# Minibinder mutations against a HigA family antidote protein

The target was a HigA family addiction module antidote protein from the Terrabacteria group.

Target sequence: MATSVPIRPGIAVPPGETLAEELEARGLTQRALALRIGKSSRVVNAICRGERAINADTALALESALDGLSAEFWLRLQSDYDLTVARLRARTGKAVS

Starting binder sequence: EINFKNFEDAIKYGIKHAKSLVELLSLITMKDAYDDFKEKYDDETLKILIKRYYEGADKILKENKGASIEEIDDKLNKLIDELEKEVNQ

Predicted starting complex, target first:
């Protein structure tokens, strides 16, 4: 019998949580950020919900819009998240088989 | 008939030269949707989505003069979702 173990959201912190915290701290709405970085609010919202990754173009735009946080900072957060999820899936996949 | 290279160039130009915030919002929304859609749909479906978005967005902007940016943005995002649902049925 095959069982599926869901990925637990609390094990890895998507970079969108950090972005949402920064927006709140700076008093910026997602719409205001979207206009600043030339992205739709739909894309910004998906990032904040952890449903869309931060790619290089977005990381550069965030660097320009949010003083003190580099593109490398955002890409590292994304890479750390992706790796954490991949390691979890590899462990649960082997344990279930 | 839509030439995708010309469309891409025109929308980039339009974003740089938008005359109002609502026009800018509509163009950015289309650009992001187009970038996603071209990875998901064939050319014929993509042409339909582009055409219907232009028609729907023009109607939204004309019928909602004086509405807040928030209201316009919500309607444009809803338009994208509705158009995608239609082509997947």
């Amino acid at each position: 019998m095959a069982t599926s173990v869901p990925i637990r959201p609390g094990i890895a912190v998507p970079p969108g949580e950090t972005l949402a915290e920064e927006l709140e701290a700076r008093g910026l709405t997602q719409r205001a950020l979207a206009l600043r970085i030339g992205k739709s609010s739909r894309v910004v919202n998906a990032i904040c919900r952890g449903e869309r990754a931060i790619n290089a173009d977005t990381a550069l735009a965030l660097e320009s819009a949010l003083d003190g946080l580099s593109a490398e900072f955002w890409l590292r957060l994304q890479s750390d998240y992706d790796l954490t999820v991949a390691r979890l899936r590899a462990r649960t996949g082997k344990a279930v088989s | 008939e839509i030439n995708f290279k010309n469309f891409e160039d025109a929308i980039k130009y339009g974003i740089k030269h938008a005359k109002s915030l609502v026009e800018l919002l509509s163009l950015i929304t289309m650009k992001d949707a187009y970038d996603d859609f071209k990875e998901k749909y064939d050319d014929e479906t993509l042409k339909i989505l582009i055409k219907r978005y232009y028609e729907g967005a023009d109607k939204i902007l004309k019928e909602n003069k004086g509405a807040s940016i928030e209201e316009i943005d919500d309607k444009l995002n809803k338009l994208i979702d509705e158009l995608e649902k239609e082509v997947n049925q």

All structures and binding effects here were predicted, and no binder was made or tested.

## Helices 2 and 4 and the target's arginines

Candidate 1 carried D32S/D74W/D81K. Binder Asp32 had hydrogen-bonded to target Ser40 and packed against Val43, while binder Asp74 and Asp81 had formed salt bridges with target Arg31 and Arg42, respectively. Predicted binding was weaker, and no reliable pose emerged. Stripping acids from a surface facing arginines probably cost electrostatic attraction.

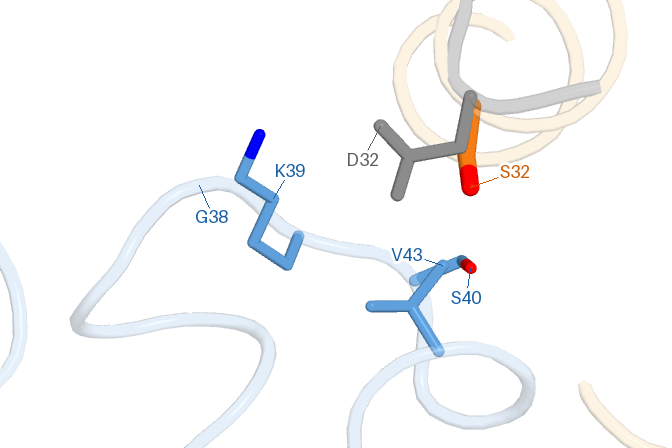
D32S overlaid on the parent's pose near target Ser40 and Val43, with the old side chain gray, the new one orange and target residues blue. Each close-up shows one of several predicted models, with close polar atoms joined by dashes; the text goes by what most predictions agree on, which may be fewer bonds.

Candidate 2 introduced D36Y/E70Y/D73L/I80N. Binder Asp36 had paired with target Arg52, and binder Ile80 had rested against target Arg42. Binder Glu70 and Asp73 had both paired with target Arg31, with Asp73 also hydrogen-bonding to target Ser41. The modelled interface deteriorated, leaving the binder's placement uncertain. Lost charge pairing was again a likely cause.

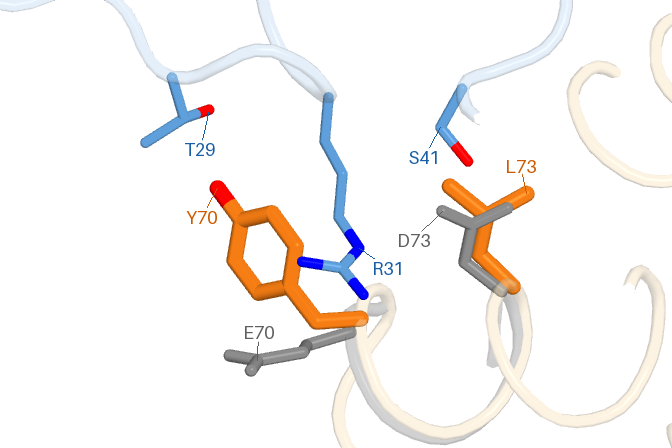
E70Y/D73L overlaid on the parent's pose near target Arg31 and Ser41.

In candidate 3, L25M/K31R/K47Q changed binder Leu25, which had grazed target Leu35, and two lysines without lasting target contacts. Predicted binding was stronger, and this became the parent sequence. Binder Arg31 hydrogen-bonded to the backbone of target Gly38, despite the like charge of target Lys39 nearby, and binder Asn77 gained a backbone hydrogen bond with target Arg42. Met25 and Gln47 held no contacts. The added bonds may have helped, although no mutation was tried alone.

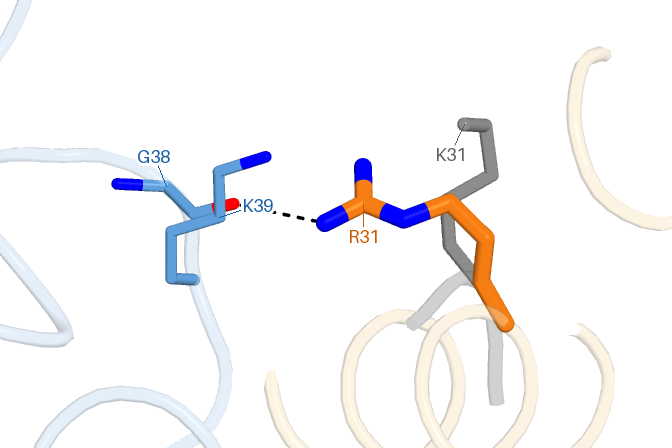
K31R beside target Gly38 and Lys39.

Candidate 4 combined I28P/D32E/A57V/N77D. Binder Ile28 had packed on the target's Gly38–Ser40 loop, next to the Asp32 contacts. Binder Asn77 had hydrogen-bonded to target Ser41 and Arg42, and binder Ala57 had no stable partner. These mutations were predicted to weaken binding greatly. No dependable pose remained; proline may have distorted helix 2, and glutamate may have been too long for the Ser40 bonds.

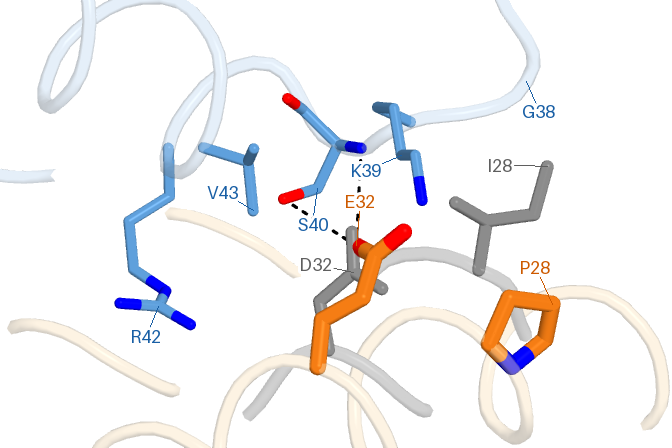
I28P/D32E with target Gly38, Lys39, Ser40 and Val43.

L21Y/I28N/R31Q/D81S made up candidate 5. Binder Leu21 had brushed target Leu35, binder Ile28 and Arg31 had engaged the Gly38 loop, and binder Asp81 had paired with target Arg42. Expected affinity was about the same, so the parent sequence stayed. Tyr21 still only brushed Leu35, and Asn28 kept Gly38 and Lys39 but lost Ser40. Gln31 and Ser81 made no lasting contacts, suggesting that neither the Gly38 bond nor the Asp81 bridge was essential.

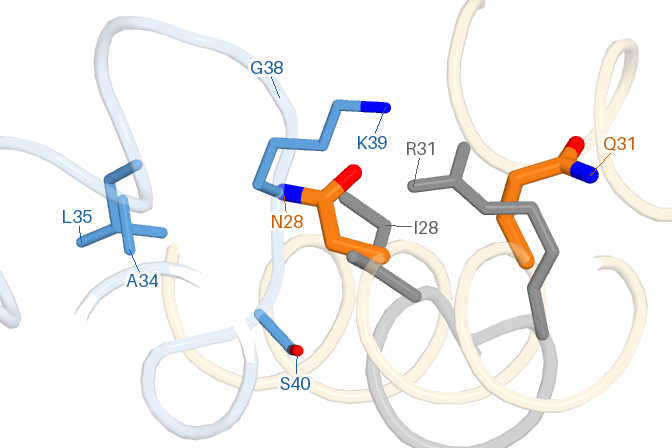
I28N/R31Q near target Gly38, Lys39 and Ser40.

Candidate 6 applied L21M/E70V/N77K to binder residues that had touched target Leu35, Arg31 and Ser41/Arg42, respectively. The modelled interface deteriorated sharply, with no trustworthy pose. Lys77 would have placed a positive charge beside target Arg42, a plausible source of repulsion.

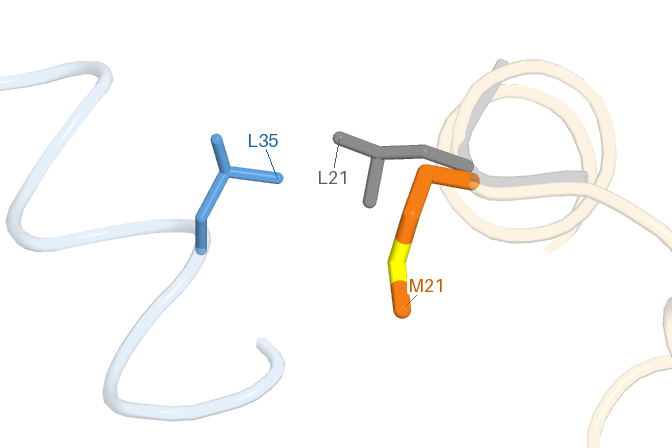
L21M overlaid on the parent's pose near target Leu35.

## Packing around target Arg42 and the Gly38 loop

Candidate 7 carried Y54E/I80V. Binder Tyr54, in helix 3, had no persistent target contact, and binder Ile80 had packed against target Arg42. The pair was expected to enhance affinity substantially and entered the parent sequence. Val80 kept the packing, Glu54 found no partner, and binder Asn77 lost its backbone bond with Arg42. These contacts did not explain the gain.

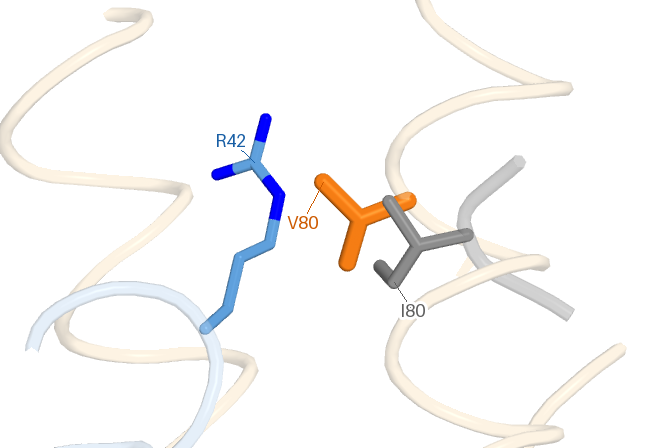
I80V against target Arg42.

In candidate 8, D36E/D73S/V80A altered the binder's contacts with target Arg52, Arg31/Ser41 and Arg42, respectively. Predicted binding was much weaker. The binder adopted a different pose, in which none of the new residues held onto the target. Ser73 lacked the charge to pair with target Arg31, and Ala80 offered little packing surface, which together may have released helix 4.

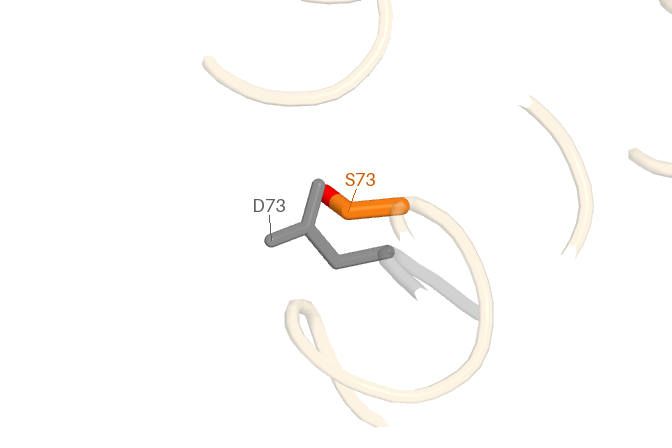
D73S with the parent overlaid on the candidate and no target residue near enough to draw.

Candidate 9 introduced I28L/D36L/E70D at binder residues that had packed on the Gly38 loop, paired with target Arg52 and leaned on target Arg31, respectively. The combination was expected to reduce affinity markedly. Leu28 lost contact with Ser40, and Leu36 only skimmed Arg52. Asp70 formed a salt bridge with target Arg31 and binder Asn77 regained its backbone bond, but these apparently could not offset the losses, notably the Arg52 bridge.

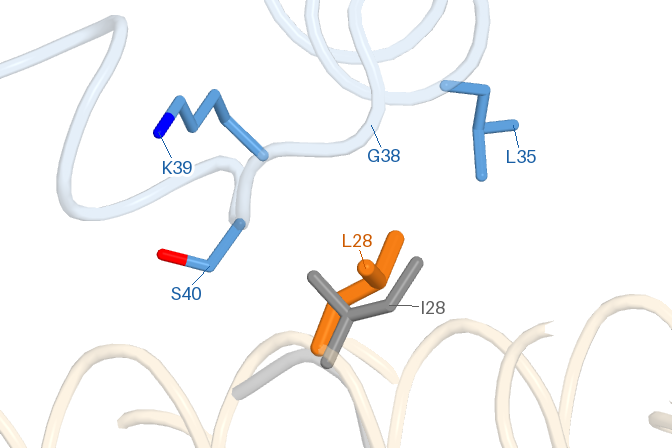
I28L near target Gly38, Lys39 and Ser40.

Candidate 10 combined L21V/I28L/L49M/N77L. Binder Leu21 had packed on target Leu35 and binder Ile28 on the Gly38 loop, while binder Leu49 had no regular contact. Binder Asn77 had hydrogen-bonded to target Ser41 and lain against Arg42. The modelled interface improved, making this the parent sequence. Val21 and Leu28 preserved the packing, and Met49 stayed out of contact. Leu77 gave up the hydrogen bond but still packed on Arg42, and the binder's Asp81 bridge disappeared. Leucine may have suited the arginine's aliphatic stem. The presence of I28L here also pointed to D36L or E70D as the trouble in candidate 9.

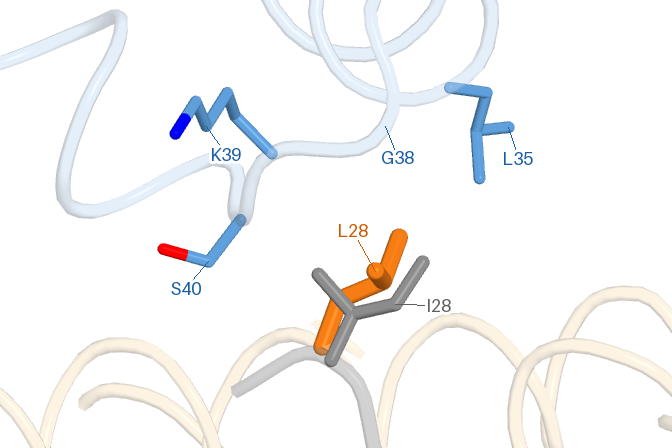
I28L with target Leu35 and the Gly38–Ser40 loop.

## The acidic residues and their surroundings

Candidate 11 carried L24A/A33S/D73P/E84Y. Binder Leu24 had lightly touched target Leu35, binder Ala33 and Glu84 had grazed target Arg42, and binder Asp73 had held target Arg31 and Ser41. Predicted binding became far weaker, and the pose was unresolved. Pro73 was the likeliest cause, since it removed the carboxylate and could have disrupted helix 4.

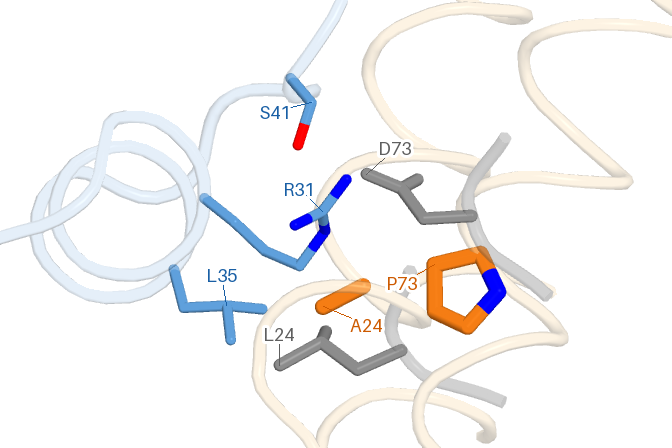
L24A/D73P overlaid on the parent's pose near target Arg31, Leu35 and Ser41.

In candidate 12, F4L/K12E/E54K/K85A changed binder residues without sustained target contacts. Expected affinity was essentially unchanged, and the parent sequence was retained. The replacements made no such contacts either. Tolerance of Lys54 argued against Glu54's charge as the explanation for candidate 7.

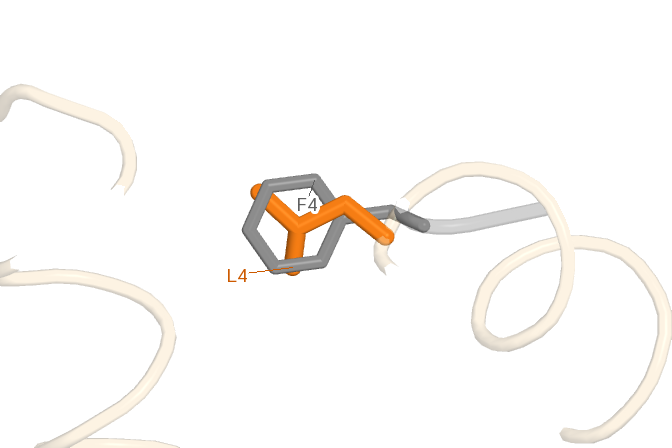
F4L, with no target residue near enough to draw.

Candidate 13 introduced L28V/D32A/D74S/V80T. Binder Leu28 and Asp32 had met the target around Ser40, binder Asp74 had paired with target Arg31, and binder Val80 had packed on target Arg42. The set was predicted to weaken binding severely. No convincing pose was found, perhaps because Ala32 could not accept the Ser40 hydrogen bonds and Ser74 could not form a salt bridge.

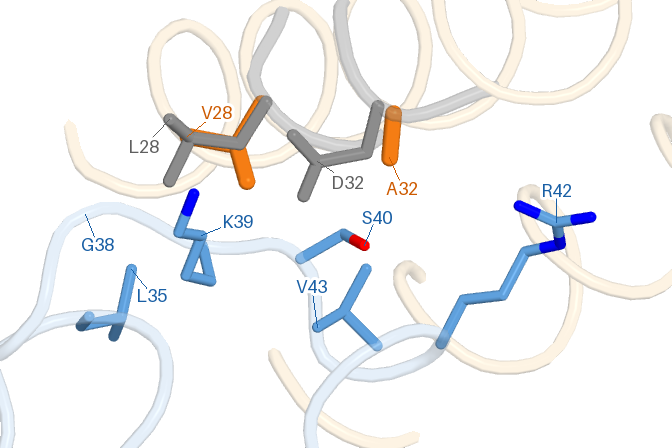
L28V/D32A overlaid on the parent's pose near target Gly38, Ser40 and Val43.

Candidate 14 made the conservative mutations E70Q/D73E. Both binder residues had packed on target Arg31, with Asp73 supplying a salt bridge and the bond to target Ser41. The modelled interface deteriorated badly and had no well-defined pose. Glu73 kept its charge, so either its extra length or the neutralization of position 70 may have been responsible.

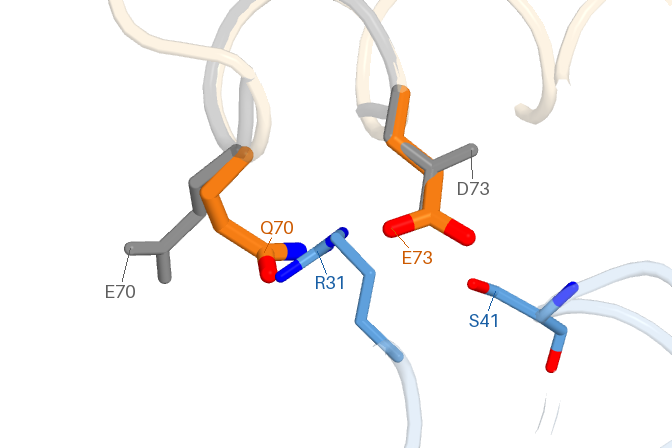
E70Q/D73E overlaid on the parent's pose near target Arg31 and Ser41.

R31M/D32R/E70G/D74K formed candidate 15. Binder Arg31 and Asp32 had hydrogen-bonded to target Gly38 and Ser40, respectively, while binder Glu70 and Asp74 had contacted target Arg31. Expected affinity fell steeply, and the binder could not be placed reliably. Turning acids into bases probably set up repulsion with this positive surface.

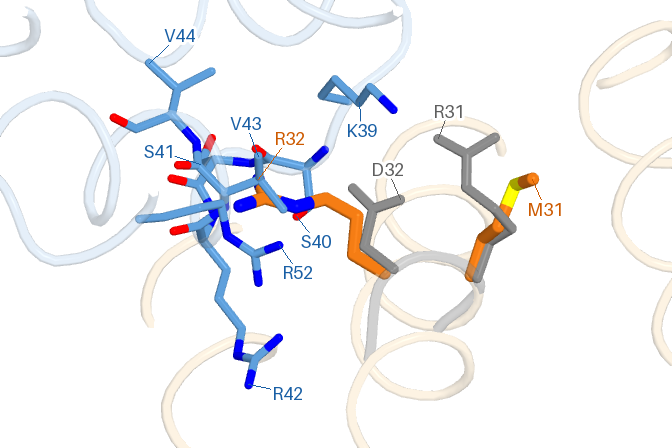
R31M/D32R overlaid on the parent's pose near target Lys39, Ser40, Arg42 and Arg52.

Candidate 16 carried L24K/F37L/D73Y. Binder Leu24 and Phe37 had made glancing contacts with target Leu35 and Arg42, respectively, and binder Asp73 had linked target Arg31 and Ser41. Predicted binding was much weaker, without a credible pose. Bulky, neutral tyrosine was probably a poor substitute for the compact carboxylate.

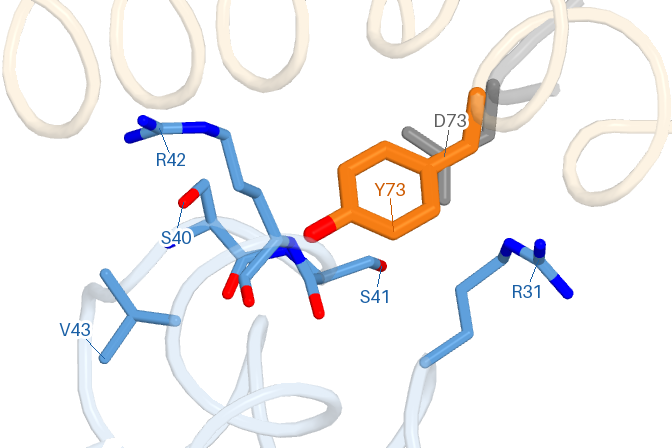
D73Y overlaid on the parent's pose near target Arg31 and Ser41.

Candidate 17 combined T29S/F37I/L77V. Binder Thr29 had skimmed target Ser40, binder Phe37 had grazed target Arg42, and binder Leu77 had packed on that arginine. The modelled interface was comparable, and the parent sequence stood. Ser29 and Val77 kept their predecessors' contacts, while Ile37 had none. The binder's Asp81 bridge returned and its Leu28 lost Ser40, changes that may have balanced out.

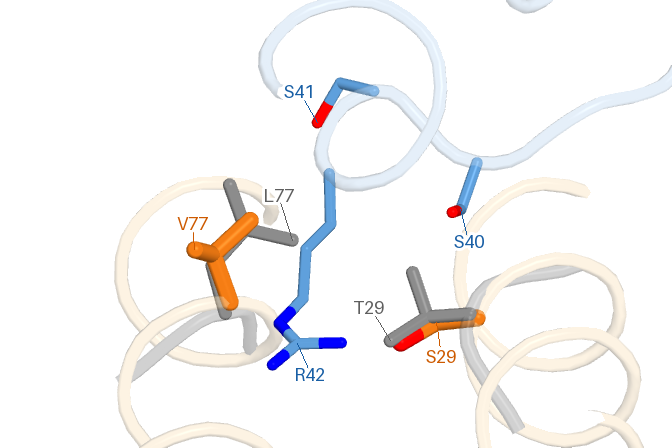
T29S/L77V near target Ser40, Ser41 and Arg42.

## The interface as a whole

Candidate 10 was best overall, carrying L21V/L25M/I28L/K31R/K47Q/L49M/Y54E/N77L/I80V. Its interface was confidently modelled, and predicted binding was far stronger than for the starting design.

Best binder sequence: EINFKNFEDAIKYGIKHAKSVVELMSLLTMRDAYDDFKEKYDDETLQIMIKRYEEGADKILKENKGASIEEIDDKLLKLVDELEKEVNQ

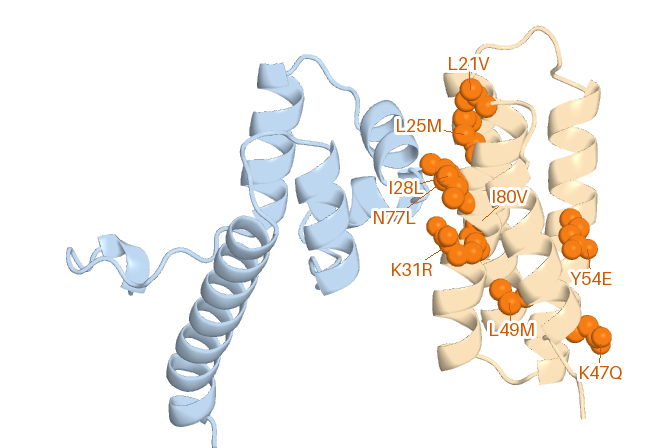
The whole final complex, with the target pale blue, the binder pale orange and side chains that differ from the start as orange spheres.

The predictions favored acidic binder side chains on helices 2 and 4, facing a basic target surface. Asp32 hydrogen-bonded to target Ser40, and Asp36 paired with target Arg42 and Arg52. Glu70, Asp73 and Asp74 gathered around target Arg31, with Asp73 also reaching Ser41. Every candidate that altered any of these acids had weaker predicted binding, even with swaps between aspartate and glutamate, although each carried several mutations.

Around the acids, the predictions favored aliphatic packing: binder Val21 on target Leu35, Leu28 on the Gly38 loop, leucine or valine at 77 and Val80 on target Arg42. Binder Arg31 and Asp81 appeared dispensable. The patterns to avoid were lost or reversed negative charges at the central positions, prolines in the contacting helices, lysine at 77, and alanine or polar residues at 80.